A histidine on a strand, flanked by greasy and positively charged side chains, marks the site on this target, a PTS EIIA type-2 domain-containing protein from Pseudomonadota. The binder is a helical miniprotein of 91 residues. All structures and binding outcomes here are computed, not measured.

Target sequence: MLLSEFLSPDRVLAGVKASGKKQILQFLTELAAEHTQLDAHDLMDTLLAREKLGSTGVGHGVAIPHGKNEALQELIGFFVLLERPVPFDAIDQEPVDLIFLLLAPTTAGAQHLKALATISRLMRDESVVKRIRNATQADAIYALLTDPDITS

Starting binder: SSLSPEERRRLYREIRREQRRFKREVKRIYRKYGAEVPEELLEVPVPFPELVKDLEIPGMPEEIFRELKRELEKASERTMRVNERLWAALN

Computed backbone of the complex, before any changes:
């Protein structure tokens, strides 16, 4: 599975300012609502409910908030590089600056799991993460995230 | 929450312990039915117990898959309850 299957250049953002976990989740729901016509309040409820099962801050500055929505037809991803790391209750207790939001149809089945695994594998690659953090422009970050020679 | 730094560290240790326990239980269940754990379940670094509903195992007889999935759902429900208590204590 390639990230280009559910990520596009206009859904990659860099230099985003936030002060904490709730503000980040709010920003993500508003961003997703703009791109999908989904209700931001419903998305926020979904993301908060998922966080109650355990923080999606997976460590090393990475968070992967995710959820399902019945109105979606396809997987849709958003990538956000924060200007500074912020608290996210991550499993390693470190602040996060790399955020990958994944939204899936309720019918996605195994594709939802495969997408999360692909994101997780990429975000564990220290050389890729370093290049992303050193990139200053969203289009450069998108190219890094979707390059088959880097991401496979 | 007004937890001390030590109390927070203790809760995070318990959270990580439950995560490891869930992964061991998933492996045990798959071995019981003679199946390999899908690489995707091993790749996800936090427990996503709700993702059990998304599993597909090609080639497994439907009756056997149904039993395996039932056991995974029970393990998932246990971990979700434990996680809710532990993460609530951090807030």

Each mutant is built on the best design so far, called the reference, and compared with it.

Q: Glu84, in the binder's fourth helix, rests against target Leu53. What does E84P do?

A: It is predicted to be very harmful. Pro84 makes no steady target contact, the pose shifts, and binder Tyr12 loses its hydrogen bond to the backbone of target Asp89. Proline lacks an amide hydrogen and probably disturbs the helix.

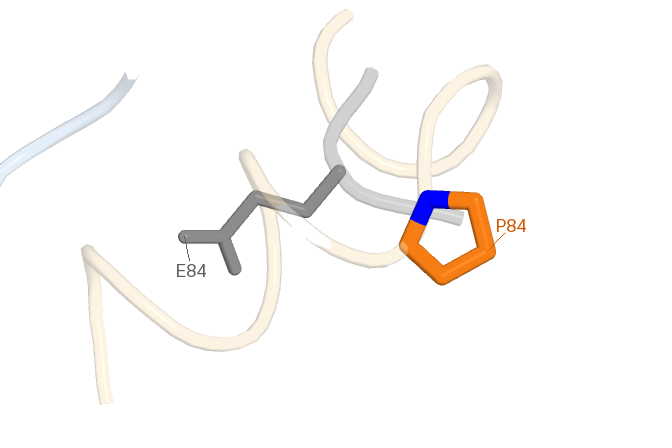
E84P, with the old side chain gray and the new one orange; target residues, blue elsewhere, are too distant to be drawn. Only one of the repeated predictions is pictured each time, with dashes for its possible hydrogen bonds; only those that persist from model to model count as bonds in the text.

Q: Gln19, in the binder's first helix, only grazes target Ile91. How does Q19K fare?

A: The change is predicted to be harmful. Lys19 also grazes Ile91, while binder Arg16 stops packing there. A new positive charge one turn away may push the arginine aside.

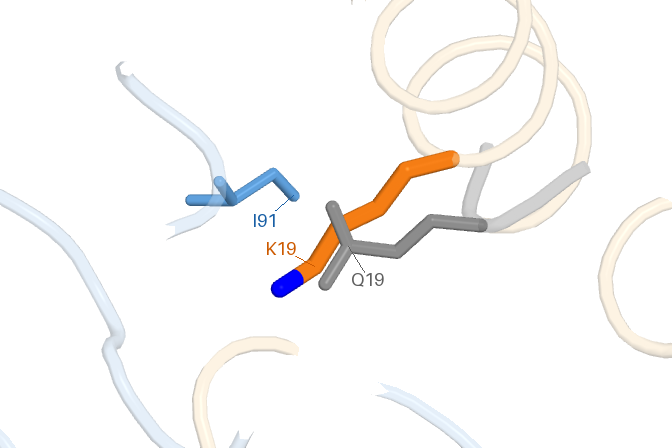
Q19K beside target Ile91.

Q: Binder Leu41, in the second helix, lies against target Leu113. What follows from L41N?

A: A very harmful effect is predicted. Asn41 merely brushes target Ala117, and binder Glu40 and Glu43 stop packing on that alanine. A small polar amide seems a poor cover for this hydrophobic stretch of helix.

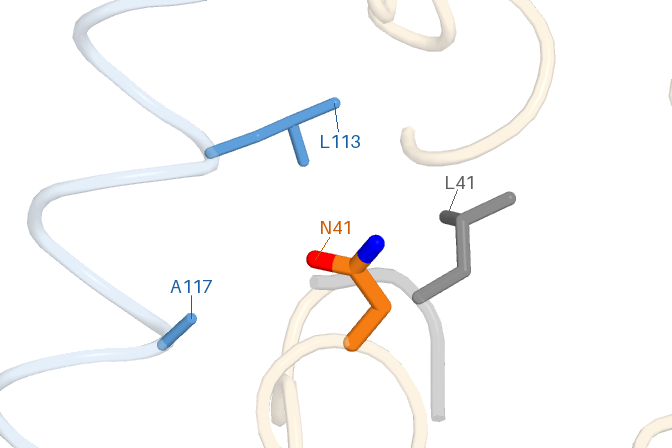
L41N with target Leu113 and Ala117.

Q: In the binder's third helix, Glu50 skims target Arg50, Leu53 and His66. Binder Asp54 forms a salt bridge with target Lys68, packs against Gly109, and hydrogen-bonds to His112 and, backbone to backbone, Ala110. Binder Glu84 meets target Leu53. What about E50W, D54W and E84Q together?

A: This mutant is predicted to be very harmful. Trp50 packs against target Arg50, Leu53, His66 and Leu116, but Trp54 just leans on Lys68, and Gln84 has no lasting contact. Losing the aspartate's polar bonds may outweigh the added packing, though no change is tested alone.

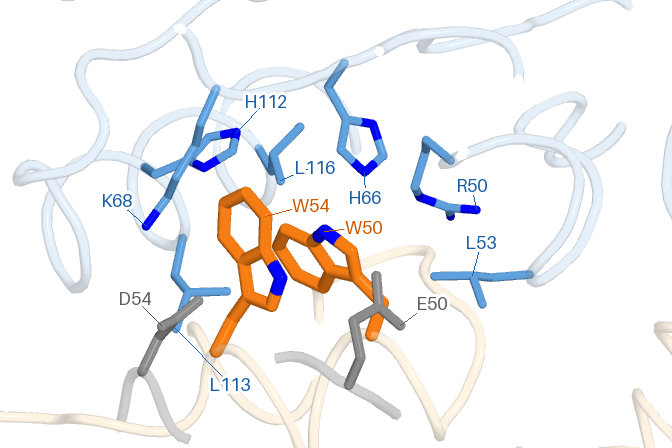
D54W and E50W among target Arg50, Leu53, His66, Lys68, His112, Leu113 and Leu116.

Q: Binder Glu40, in the second helix, contacts target Leu113, Lys114 and Ala117, while binder Glu50 and Asp54 sit as just described. What comes of E40Q, E50Q and D54P?

A: The combination is predicted to be very harmful, and no reliable pose emerges to explain why. Removing acids opposite a basic surface could contribute, as could placing proline in a helix.

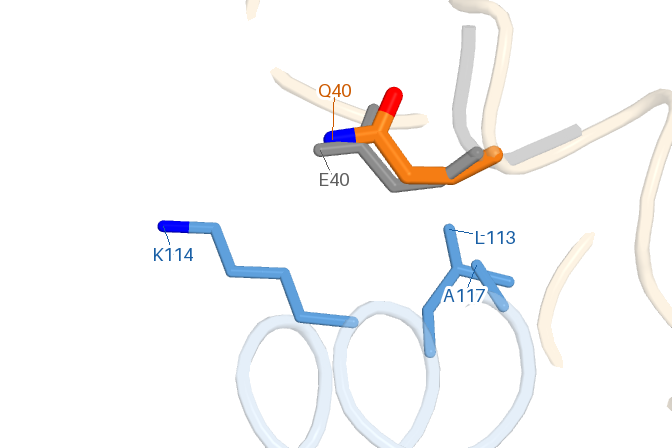
E40Q with target Leu113, Lys114 and Ala117.

Q: Arg16, in the binder's first helix, packs against target Ile91 and hydrogen-bonds to its backbone. What does R16E do?

A: Reversing the charge is predicted to be very harmful. Glu16 hardly reaches Ile91, and some second-helix packing is lost too. Glutamate cannot donate a hydrogen bond as arginine does, and the target loop's Asp89 and Asp92 may repel it.

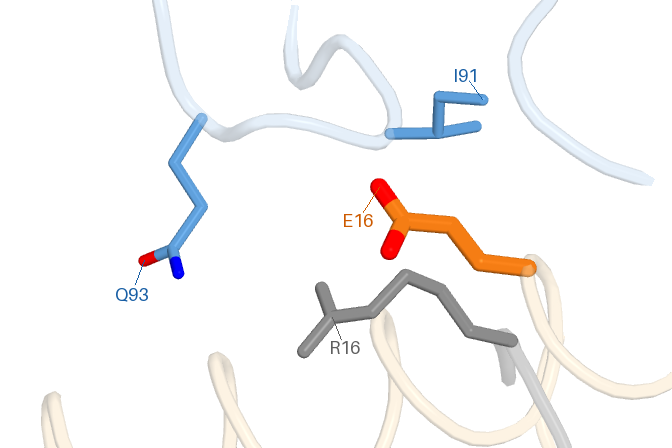
R16E near target Ile91 and Gln93.

Q: Glu43, in the binder's second helix, touches target Ala117, forms salt bridges with Arg121 and Arg124, and bonds to Arg124 through its own backbone. Binder Phe48, in a loop, lies against target Arg50, His66 and Leu116, and binder Asp54 pairs with target Lys68. How do E43Q, F48W and D54F fare?

A: Together they are predicted to be very harmful. Gln43 keeps Ala117 and a hydrogen bond to Arg124, Trp48 only brushes Arg50, and Phe54 trades polar bonds for packing on target Gly109 and Leu113. Lost salt bridges and an ill-fitting larger ring are both plausible causes.

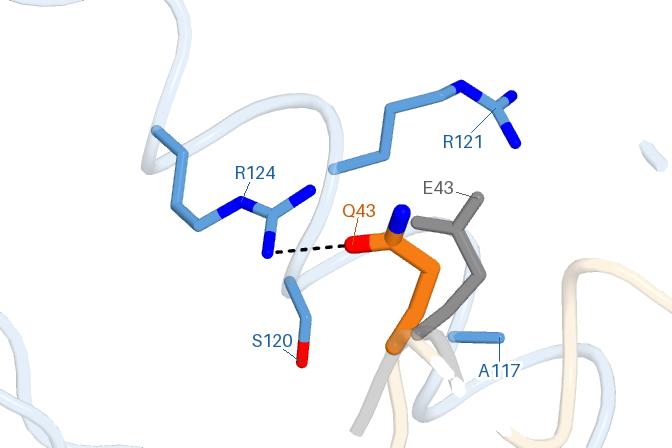
E43Q with target Ala117, Ser120, Arg121 and Arg124.

Q: Suppose binder Glu43, with its salt bridges to target Arg121 and Arg124, is changed alone. What does E43W do?

A: It is predicted to be helpful, and this mutant becomes the reference. Trp43 spreads over target Ala117, Ser120, Arg121 and Arg124, and its backbone hydrogen-bonds to Ser120. An indole can lie against arginine's long chain and flat tip, which probably more than repays the lost salt bridges.

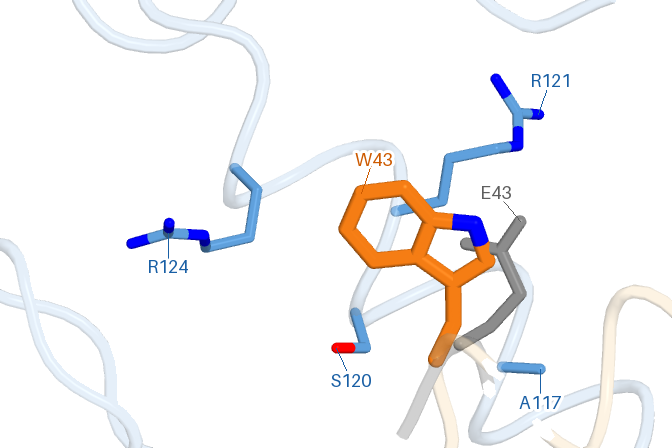
E43W with target Ala117, Ser120, Arg121 and Arg124.

Q: In this reference, binder Asp54 keeps its salt bridge with target Lys68. What is the effect of D54K?

A: The swap is predicted to be very harmful. Lys54 finds no stable partner on the target, likely because attraction to Lys68 has become repulsion.

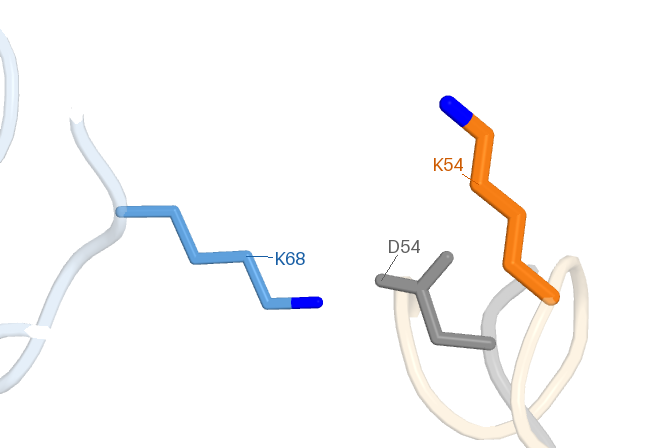
D54K beside target Lys68.

Q: Val44, in the binder's second helix, now sits against target Leu113. How does V44Q fare?

A: A helpful effect is predicted, so the change joins E43W in the reference. Gln44 hydrogen-bonds to the backbone of Leu113, and binder Glu56 gains contact with target Ala110. The new bond may steady one helix against the other.

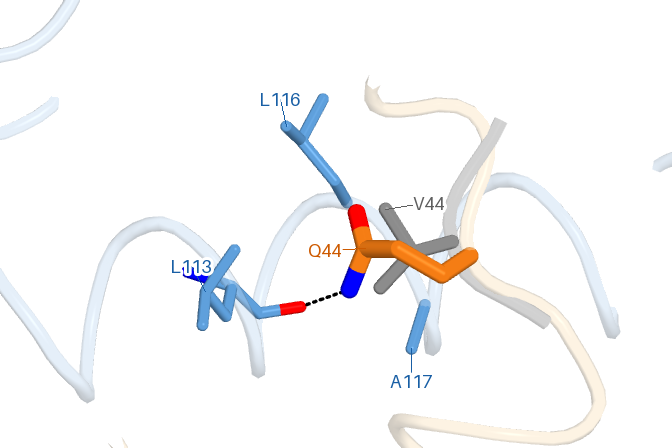
V44Q with target Leu113, Leu116 and Ala117.

Q: Binder Glu36, in a loop, has no steady target contact, and binder Gln44 bonds to target Leu113. Binder Pro45, in the second helix, packs against target Ile64, Leu116 and Ser120, with its backbone bonded to Arg50. What about E36P, Q44A and P45L?

A: The set is predicted to be helpful and is carried into the reference. The pose shifts, placing Ala44 against target Leu116 and Ala117 and Leu45 against Leu113, while Pro36 stays off the interface. Binder Ile15 and Gln19 now pack on target Ile91, and binder Leu41 on Leu113. A better hydrophobic fit is plausible, but no single change can take the credit.

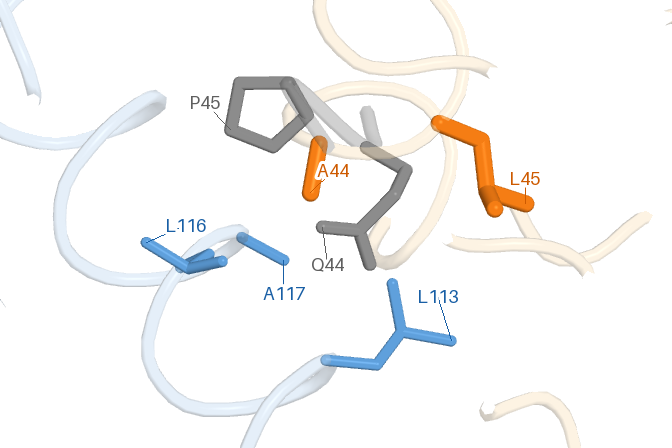
P45L and Q44A with target Leu113, Leu116 and Ala117.

Q: Trp87, in the binder's fourth helix, now covers target Glu51 and Lys52. What does W87D do?

A: It is predicted to be harmful. Asp87 scarcely meets Lys52, and binder Tyr12 lets go of target Asp89. Despite its complementary charge, aspartate is probably too short to replace the ring's packing.

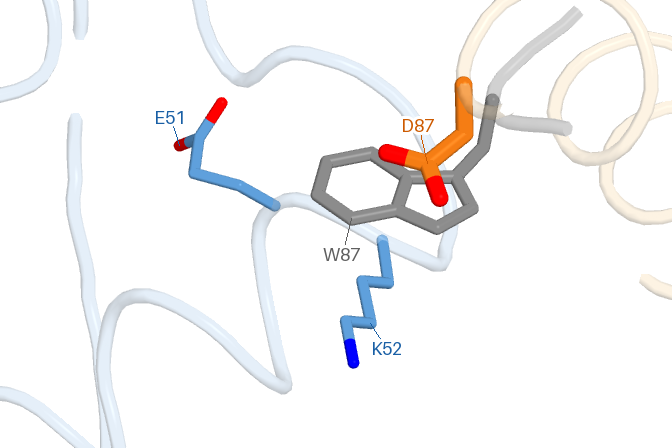
W87D beside target Glu51 and Lys52.

Q: Binder Glu40 now forms a salt bridge with target Arg121, binder Leu55 reaches from a loop to target Leu113, and binder Trp87 covers target Glu51 and Lys52. What follows from E40W, L55F and W87N?

A: This mutant is predicted to be harmful. Trp40 lies along target Leu113, Lys114 and Ala117, Phe55 only grazes Leu113, and Asn87 bonds to the backbone of Lys52. Binder Leu41 loses Leu113 and Lys114, so the new tryptophan may simply displace existing packing, though the effects cannot be separated.

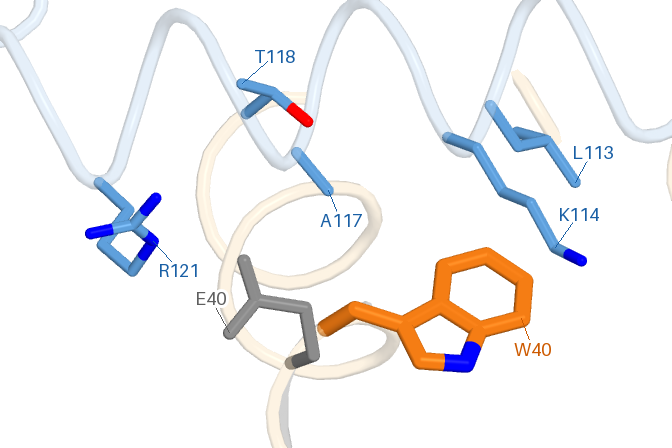
E40W with target Leu113, Lys114, Ala117, Thr118 and Arg121.

Q: Binder Arg9, in the first helix, brushes target Gln93. Binder Glu50 now packs against target Arg50 and Leu53, with a salt bridge to Arg50 and a hydrogen bond to His66. Binder Leu90, in the fourth helix, touches target Asp89. How do R9L, E50R and L90N fare?

A: Jointly they are predicted to be harmful. Leu9 still brushes Gln93 and Asn90 adds a hydrogen bond to Asp89, but the binder's new Arg50 keeps only Leu53. Its lost polar bonds are a likely cause, although this mutant does not isolate them.

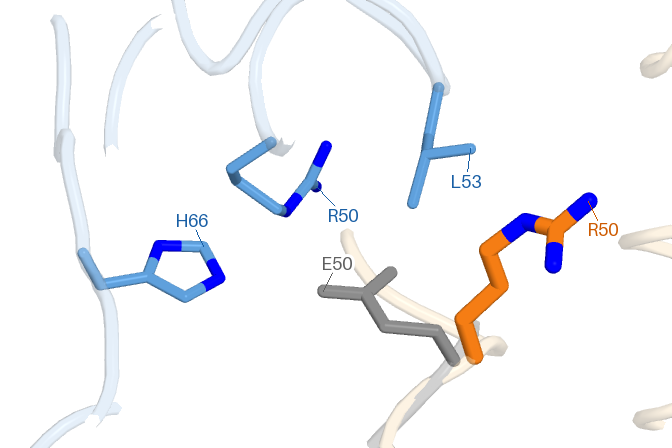
E50R with target Arg50, Leu53 and His66.

Q: Binder Gln19 now rests on target Ile91. What does Q19R do?

A: The change is predicted to be harmless but brings no gain, so the reference stands. Arg19 keeps the Ile91 contact, and its closeness to the like-charged target Arg124 may cancel any benefit.

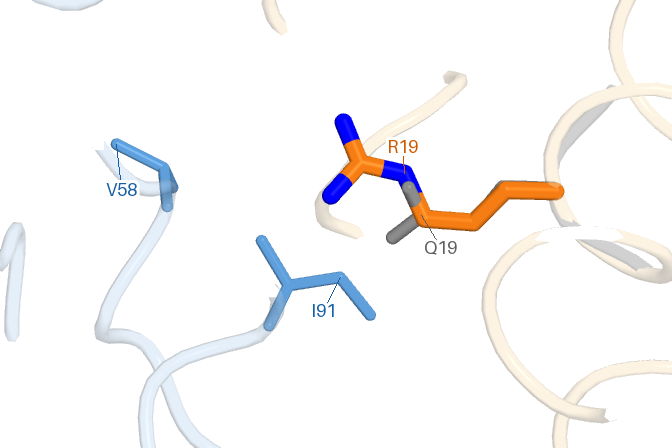
Q19R with target Val58 and Ile91.

The best design overall carries E36P, E43W, V44A and P45L relative to the start, and is predicted to be far better, with a confidently modelled interface.

Final binder: SSLSPEERRRLYREIRREQRRFKREVKRIYRKYGAPVPEELLWALVPFPELVKDLEIPGMPEEIFRELKRELEKASERTMRVNERLWAALN

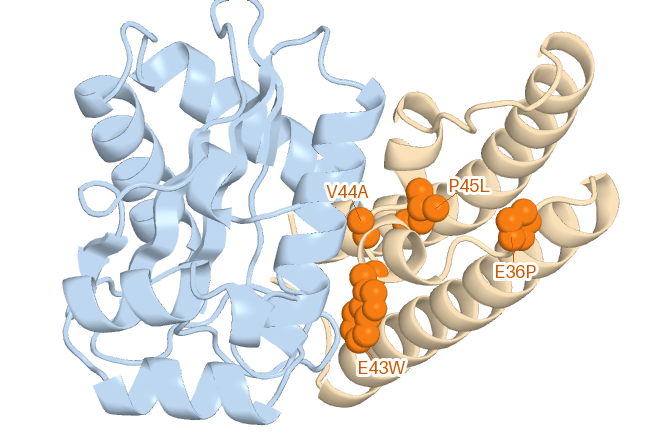
The final complex, with the target pale blue, the binder pale orange and side chains that differ from the start as orange spheres.

For this target, the predictions favor hydrophobic cover along the helix from Leu113 to Arg124: binder Leu41 and Leu51, a broad aromatic at 43, and Ala44 with Leu45, a pair supported only as part of a combined change. Binder Phe48 lies on the neighboring patch around target Ile64 and His66. At the target's Ile91 loop, the favored design packs and bonds to the backbone through Tyr12 and Arg16, while a large ring at binder position 87 covers target Glu51 and Lys52.

The predictions also favor an acid at binder position 54 facing target Lys68 and, less certainly, one at 50 facing target Arg50 and His66. They disfavor reversing the binder's charge at 16 or 54, small polar side chains at 41 or 87, and proline within the helix at 84.